The target was AN1-type zinc finger protein 1-like, from Neognathae.

Target sequence: TERIYFQVFLPKGNKEKSKPMFFCSKWSIGKVVDFAASIASLKNDNNKSTSQKLRLCHTASGEALPFEHTLETWLSDKAYPLYNGGNIILEYLDNDVLFIEDTESYFS

Starting minibinder sequence: QERRRELEREITYLYRFILRALAANLKEAGLSDEGVELILSTFSKGFRRFRSSDIEKGLPHLYRRLDKAADEAFEAVLERIRRKRRQ

In silico complex, binder last:
């Protein structure tokens, strides 16, 4: 399928905790982040030299998904597959940070 | 009977989840209120065509049926845009 639906959990402190969205499975993670940020009205300076980047993170591992991967790569991942209709996290991370330590706090 | 009730609750949740995702993305894409309404109403009509036999086939089948209903809704909007551009 080309359409993938997620409940997108938004950065801590945002007015909305989460927002349902859909994306094309052939999009890069970078494009998914850009589109999601636009829907959620989030500041997105990822194409600039900043100390933080807005990242799409896996709910199970907390791992920030590489911008250059396609979404469909992660749907077929054997260790941590994403699910159509599942949850995913959008958060600002320092450039040297590769994952979120406490993913559970986004769901409460 | 209890399993059926659980499946009905899950399909209702999935329906509402997809409906909200459609609304959010379409509003961001700049579709007119008319276009959004057409897509949402067409999607809702697809959902109302579910039979008890569809529910008994389980969640993967229900997911495919809901996604097909979303496809039909998008095609309806595309056809309407094409007709307007020919005027």
């Amino acid at each position: 399928t080309e359409r993938i639906y997620f409940q997108v959990f938004l950065p801590k402190g945002n007015k909305e905790k989460s927002k349902p969205m859909f994306f094309c499975s052939k999009w890069s993670i970078g494009k998914v982040v850009d589109f999601a940020a636009s829907i959620a009205s989030l500041k997105n300076d990822n194409n600039k030299s900043t100390s933080q980047k807005l990242r799409l993170c896996h709910t199970a591992s907390g791992e920030a998904l590489p911008f250059e991967h396609t979404l469909e790569t992660w749907l077929s991942d054997k260790a941590y597959p994403l699910y159509n209709g599942g949850n995913i996290i959008l958060e600002y991370l320092d450039n040297d940070v590769l994952f979120i330590e406490d993913t559970e706090s986004y769901f409460s | 009977q209890e399993r059926r009730r659980e499946l009905e609750r899950e399909i209702t949740y999935l329906y509402r989840f997809i409906l909200r995702a459609l609304a959010a993305n379409l509003k961001e894409a700049g579709l007119s209120d008319e276009g959004v309404e057409l897509i949402l109403s067409t999607f809702s009509k697809g959902f109302r065509r579910f039979r008890s036999s569809d529910i008994e086939k389980g969640l993967p089948h229900l997911y495919r049926r809901l996604d097909k209903a979303a496809d039909e809704a998008f095609e309806a909007v595309l056809e309407r845009i094409r007709r307007k551009r020919r005027q």

Nothing here was measured: the structures and all effects on binding were predicted by a model.

## Candidate 1

With I18L/A24G/E28R/F74M, binding was expected to decrease relative to the baseline, here the starting design. In the binder's first helix, I18 had rested against the target's Y5, while E28 had hydrogen-bonded to the target's S38 and leaned on I39. From the fourth helix, F74 had reached the target's R3 and F22.

The variant could not be placed reliably on the target, so its contacts were unknown. Reversing the charge at 28 might have hurt, as might a helix-loosening glycine at 24, but the four replacements could not be separated.

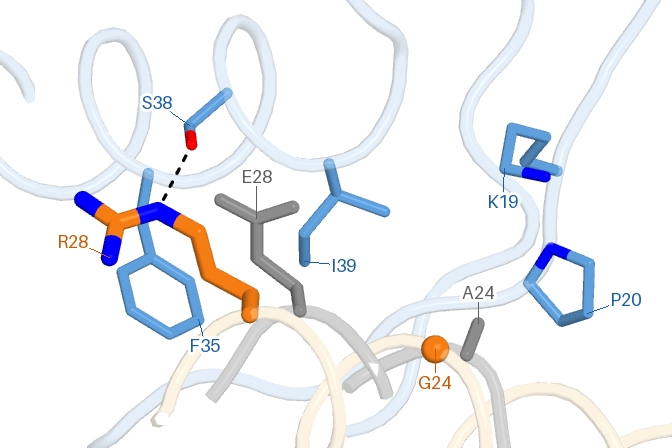
E28R and A24G near the target's K19, P20, F35, S38 and I39, with old side chains gray, new ones orange and target residues blue. Dashes in these pictures mark polar contacts in a single prediction; the text goes by what most predictions agree on, which may be fewer bonds.

## Candidate 2

The R20P/L22H/A70K variant was predicted to bind less strongly, and its position on the target was uncertain. The binder's R20 had lain against the target's P20, and its L22 against the target's F22, while A70 had only grazed the target's R3 and Y5. Each replacement carried a plausible cost: proline disrupts a helix, histidine makes a greasy contact more polar, and lysine could bring positive charge toward R3.

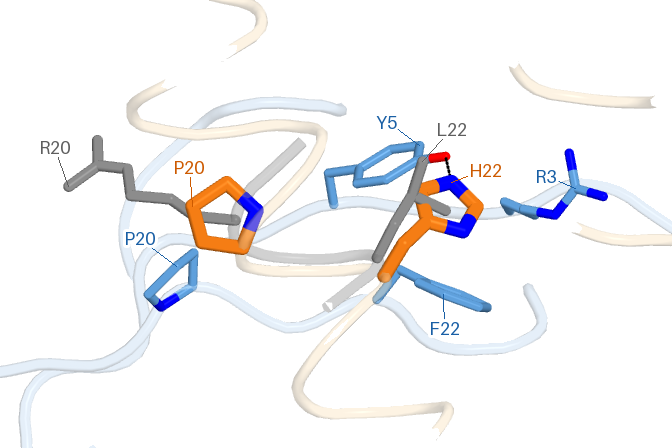
L22H and R20P with the target's R3, Y5, P20 and F22.

## Candidate 3

L22Y/F74Y seemed to diminish predicted affinity, and no dependable complex emerged. Both original side chains had touched the target's F22 ring. Tyrosine added bulk at 22 and a hydroxyl at both positions, so this hydrophobic patch may have lacked the room or the hydrogen-bond partners to accept it.

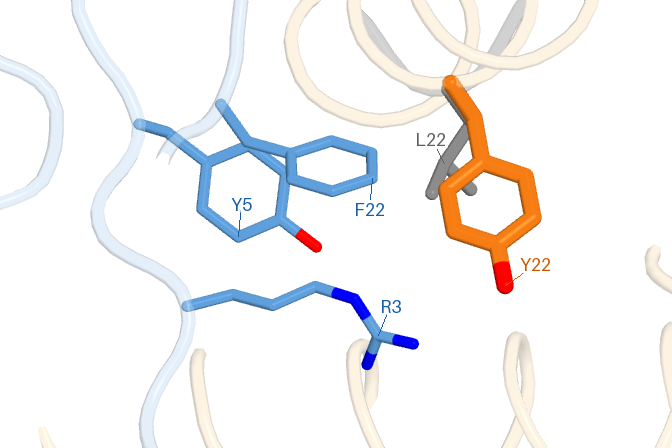
L22Y with the target's R3, Y5 and F22.

## Candidate 4

What A24I/Y63A did to predicted binding was leave it about the same. The binder's A24 had only skimmed the target's K19, P20 and I39, whereas the larger isoleucine settled against P20. In the fourth helix, alanine gave up Y63's hydrogen bond and packing with the target's loop residue N84, and F74 also lost touch with R3 and F22.

Either those contacts mattered little or the isoleucine made up for them. The baseline stayed unchanged.

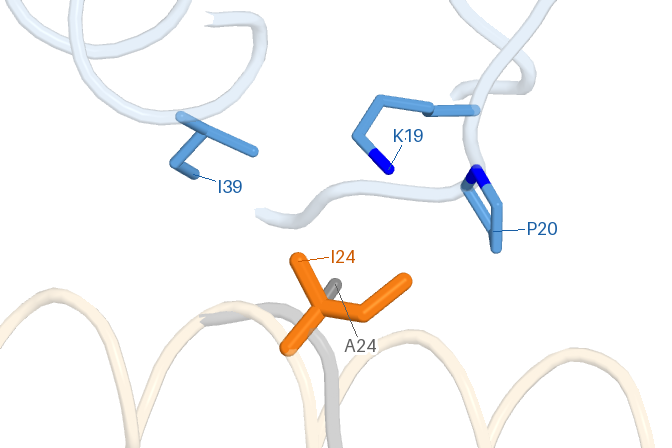
A24I with the target's K19, P20 and I39.

## Candidate 5

A70E, tested alone, was expected to weaken the complex, and the binder no longer found a convincing placement. A70 had sat at the very edge of contact with the target's R3 and Y5. An acid near an arginine might sound attractive, but the binder's D67 and D71 already formed salt bridges with R3. Another acid may have crowded them, or the space may have suited only a small side chain.

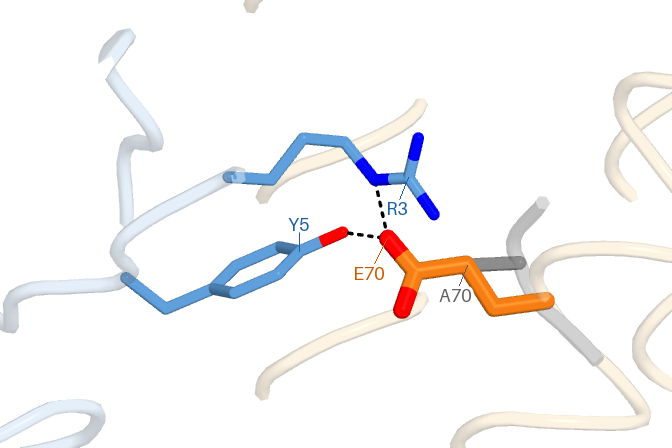
A70E with the target's R3 and Y5.

## Candidate 6

With A21M/N25A, the modelled interaction was undermined, leaving the arrangement of the two proteins in doubt. The binder's A21 had nestled among the target's Y5, P20 and M21, where methionine was probably too large. The binder's N25 had hydrogen-bonded to the backbone of the target's F22, something an alanine side chain cannot do. Either replacement could have been responsible.

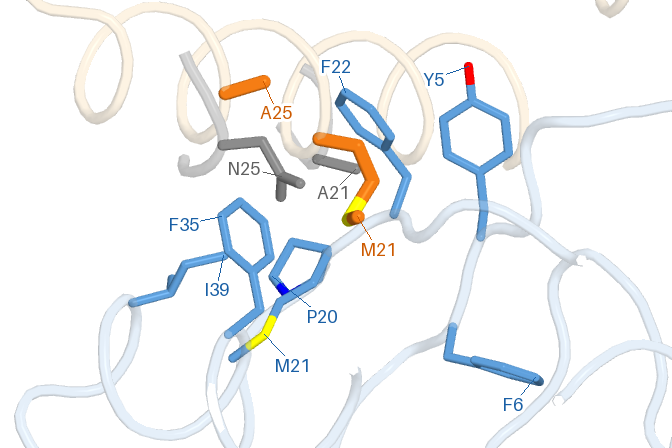
A21M and N25A, laid onto the earlier design's pose, with the target's Y5, P20, M21, F22 and F35.

## Candidate 7

Once F17M was introduced, binding was expected to increase, and this variant became the baseline. The phenylalanine, in the binder's first helix, had touched the target's Y5, F6, Q7, P20 and G85. Methionine kept only Y5 and G85.

Since this replacement came alone, it deserved the credit, although the shorter list of contacts did not explain the gain. Perhaps a flexible hydrophobic chain fitted more comfortably than a rigid ring.

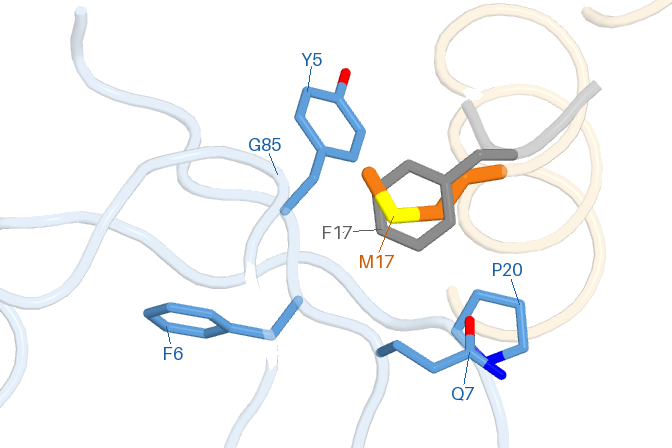
F17M with the target's Y5, F6, Q7, P20 and G85.

## Candidate 8

The M17S/L22M/N25T/E28R variant was predicted to bind much less strongly, and it had no trustworthy binding geometry. Serine removed the hydrophobic reach of M17 toward the target's Y5 and G85. The replacements at 22 and 25 reshaped the binder's surface facing the target's F22, and arginine displaced the glutamate that had bonded to S38. E28R had now appeared in two losing candidates, though never alone.

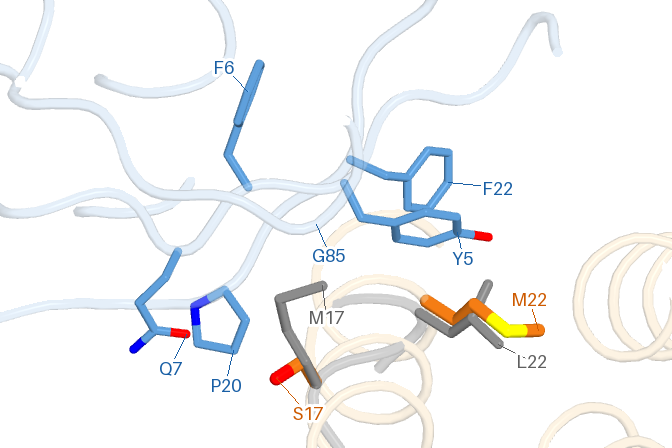
M17S and L22M, laid onto the earlier design's pose, with the target's Y5, P20, F22 and G85.

## Candidate 9

N25S/A29L seemed to enhance predicted affinity greatly, and both replacements were carried forward. Serine preserved the asparagine's hydrogen bond to the backbone of the target's F22, along with its contacts with F22 and F35. One helical turn along, A29 had made no lasting contact, but leucine reached three aromatic target residues: F22, W27 and F35.

The binder's L26 also met F22, its L22 met Y5 and its E28 met F35, while D67 lost a backbone hydrogen bond to R3. Covering the aromatic patch was the likeliest source of the gain, though the smaller serine may have helped the helix settle.

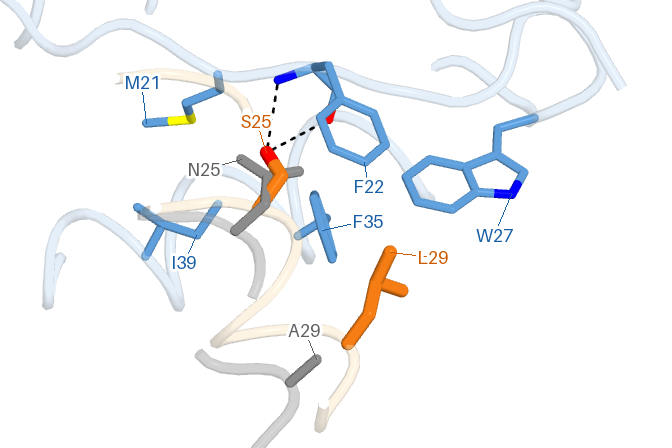
N25S and A29L with the target's M21, F22, W27, F35 and I39.

## Candidate 10

What Y13S/A21T/A70W did to predicted binding was weaken it sharply, with no clear docking arrangement remaining. The binder's Y13 had only brushed the target's Q7 and N87. The other replacements enlarged two alanines: A21, tucked against the target's Y5, P20 and M21, and A70, beside R3 and Y5. Both positions had now been enlarged repeatedly in losing candidates, which suggested tight spaces without proving it.

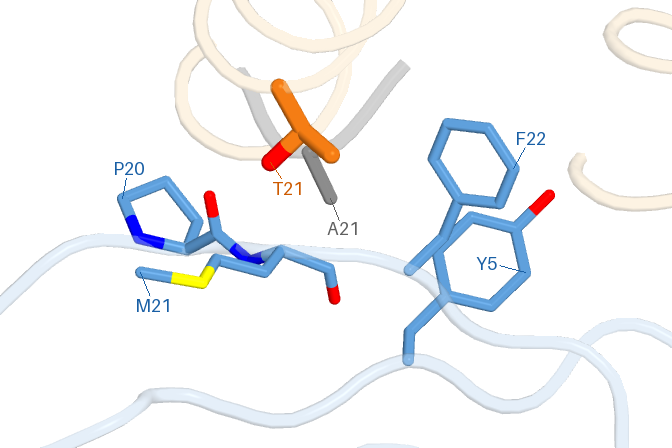
A21T with the target's Y5, P20, M21 and F22.

## Candidate 11

R20K was expected to leave the complex essentially unchanged, and it was not kept. The binder's lysine lay against the target's P20 just as the arginine had. Both have a long hydrocarbon stem and a positive tip, so the contact apparently did not need arginine's particular head group.

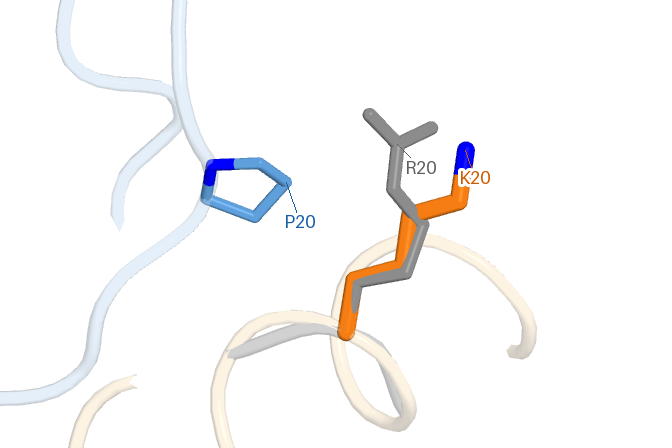
R20K with the target's P20.

## Candidate 12

Through I18V/Y63L/D71E, the modelled interaction was reinforced, giving a new baseline. Valine kept the binder's position 18 against the target's Y5, and glutamate kept the salt bridge from 71 to R3. Leucine at 63 surrendered the hydrogen bond to the target's N84, but still touched that residue and now reached Y5 too.

The binder's D67 gained packing and a hydrogen bond with Y5, while its L22 lost contact with that ring. A better fit around Y5 plausibly explained the improvement, although no single replacement could claim it.

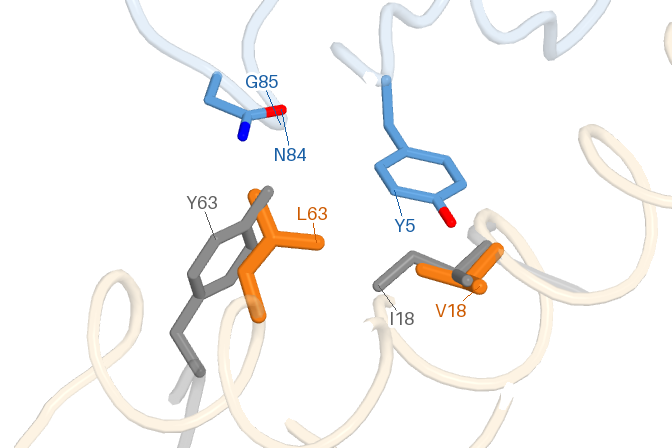
Y63L and I18V with the target's Y5, N84 and G85.

## Candidate 13

With M17N/L63M/D67A/F74Y, binding was expected to fall far below the baseline, and the complex could not be modelled with confidence. Alanine at 67 removed the side chain that had both paired with the target's R3 and hydrogen-bonded to Y5. Asparagine put a polar group where M17 had touched the target's Y5, P20 and G85. Those seemed the likeliest costs, but the changes at 63, beside Y5 and N84, and at 74, beside R3, could also have contributed.

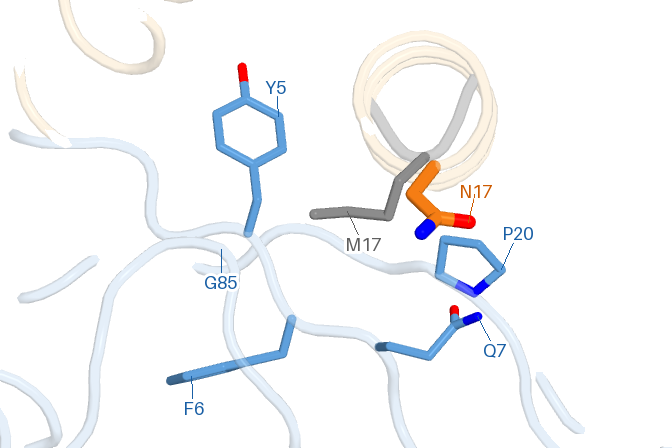
M17N, laid onto the earlier design's pose, with the target's Y5, F6, Q7, P20 and G85.

## Candidate 14

The R20K/A24L/E71D variant was predicted to bind far less strongly. Yet lysine still touched the target's P20, aspartate still formed a salt bridge with R3, and leucine made a firmer contact with I39 than alanine had. The contacts did not account for the loss. R20K had been neutral in an earlier baseline, which cast some suspicion on the other two replacements.

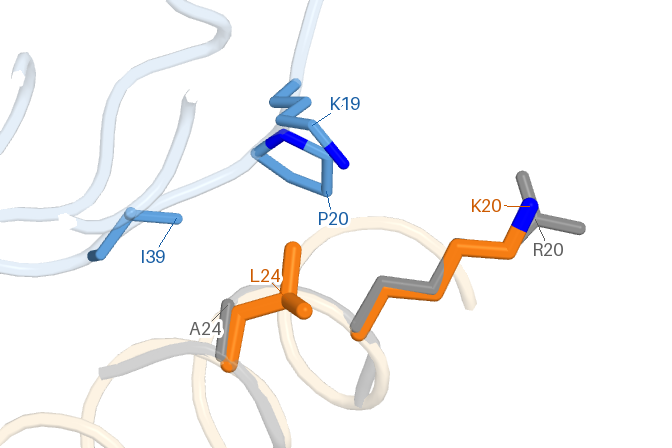
A24L and R20K with the target's K19, P20 and I39.

## Candidate 15

R20Q/E28K/L63W seemed to diminish predicted affinity severely. Glutamine maintained contact with the target's P20, and lysine still hydrogen-bonded to S38 and lay against F35 and I39. Tryptophan touched the target's Y5, N84 and G85, but the binder's D67 lost its hydrogen bond and packing with Y5.

The bulky ring may have disturbed that arrangement, or the charge reversal at 28 may have been costly even with its contacts preserved.

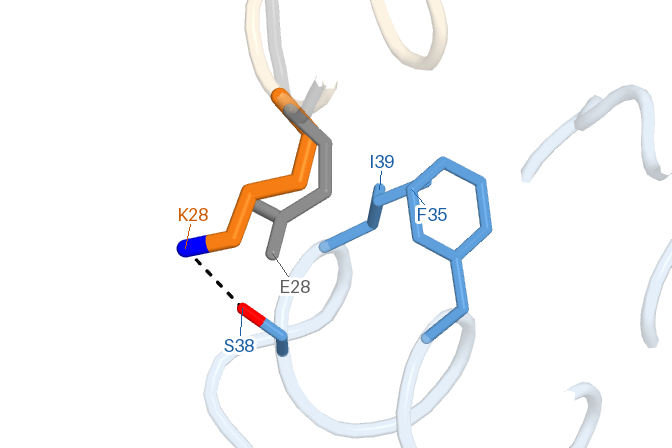
E28K with the target's F35, S38 and I39.

## Candidate 16

What A24L alone did to predicted binding was weaken it considerably. The binder adopted a different pose, in which the leucine had no steady contact with the target. Alanine had sat just within reach of the target's K19, P20 and I39, so the extra bulk may have been hard to accommodate in this particular baseline.

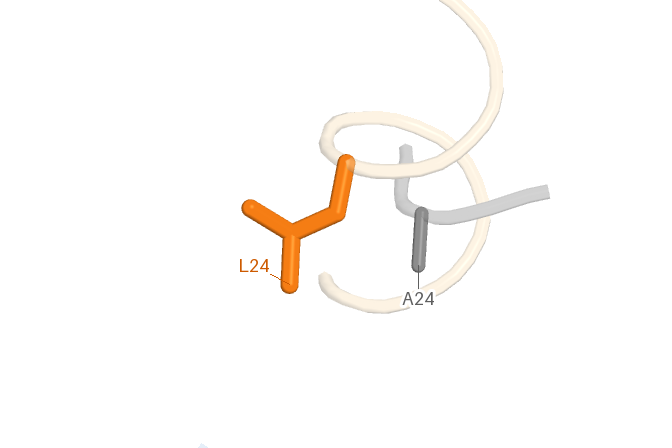
A24L, with the old binder laid onto the new pose and no target residue close enough to be drawn.

## Candidate 17

E28L was expected to weaken the complex markedly, and no reliable placement was found. The binder's glutamate had done two jobs, laying its stem against the target's F35 and I39 and hydrogen-bonding to S38. Leucine could offer only the hydrophobic part. Since arginine and lysine had also appeared only in losing candidates, this site on the target's helix seemed to prefer an acidic hydrogen-bond partner.

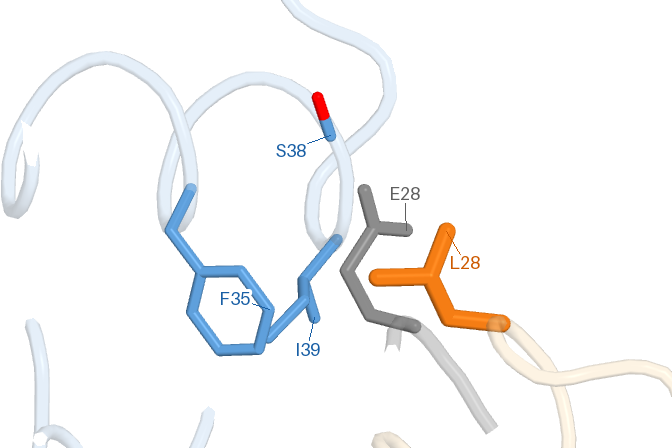
E28L with the target's F35, S38 and I39.

## Candidate 18

With E6R/A24L/E72R/F74I, the modelled interaction was strengthened, and all four replacements were kept. This time the binder's L24 rested against the target's K19 and I39. Positions 6 and 72 made no steady target contact before or after their charge reversals, and isoleucine at 74 only grazed R3, which phenylalanine had touched more fully.

Elsewhere, the binder's Y13 gained a hydrogen bond to the target's Q7 and D67 came to lie against R3, while M17 lost Y5 and P20. Because A24L alone had been predicted to hurt badly, its companions evidently changed its setting, perhaps through a small shift of the helices or through overall charge. The contacts did not settle which.

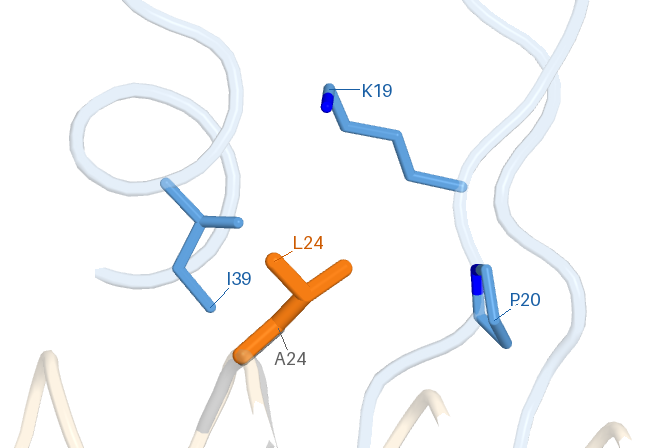
A24L with the target's K19, P20 and I39.

## What the predictions favored

Candidate 18 was the best design overall, with a confidently modelled interface and far better predicted binding than the start. It carried E6R/F17M/I18V/A24L/N25S/A29L in the first helix and Y63L/D71E/E72R/F74I in the fourth.

Final sequence: QERRRRLEREITYLYRMVLRALALSLKELGLSDEGVELILSTFSKGFRRFRSSDIEKGLPHLLRRLDKAAERAIEAVLERIRRKRRQ

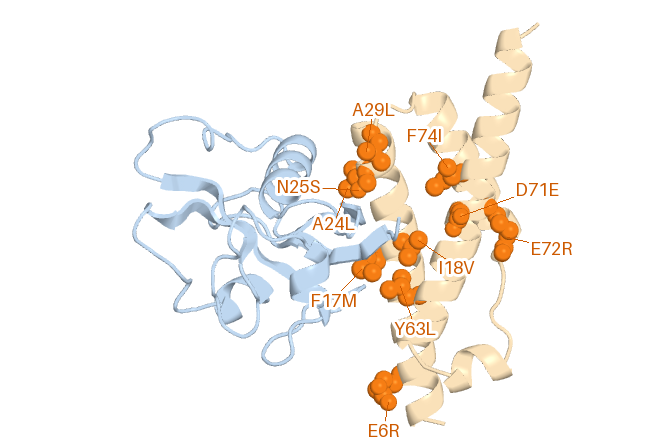
The final complex, with the target pale blue, the binder pale orange and side chains that differ from the start shown as orange spheres.

The predictions favored a first helix that covered the target's aromatic surface, with leucines at binder positions 22, 26 and 29 against F22, and L29 also reaching W27 and F35. They favored a small alanine at 21, serine at 25 bonding to the target's backbone, and glutamate at 28 for S38. Methionine did better than phenylalanine at 17, valine served at 18, and either arginine or lysine suited 20.

On the fourth helix, they favored leucine at 63 beside the target's Y5 and N84, and acids at 67 and 71 for R3, with D67 also bonding to Y5.

The clearest replacements to avoid were leucine at 28 and glutamate at 70. On evidence from combined replacements only, the predictions also disfavored larger residues at 21, small polar residues at 17, positive charge at 28, tyrosine at 22 or 74, and proline within the first helix. Leucine at 24 was favored only alongside the replacements at 6, 72 and 74.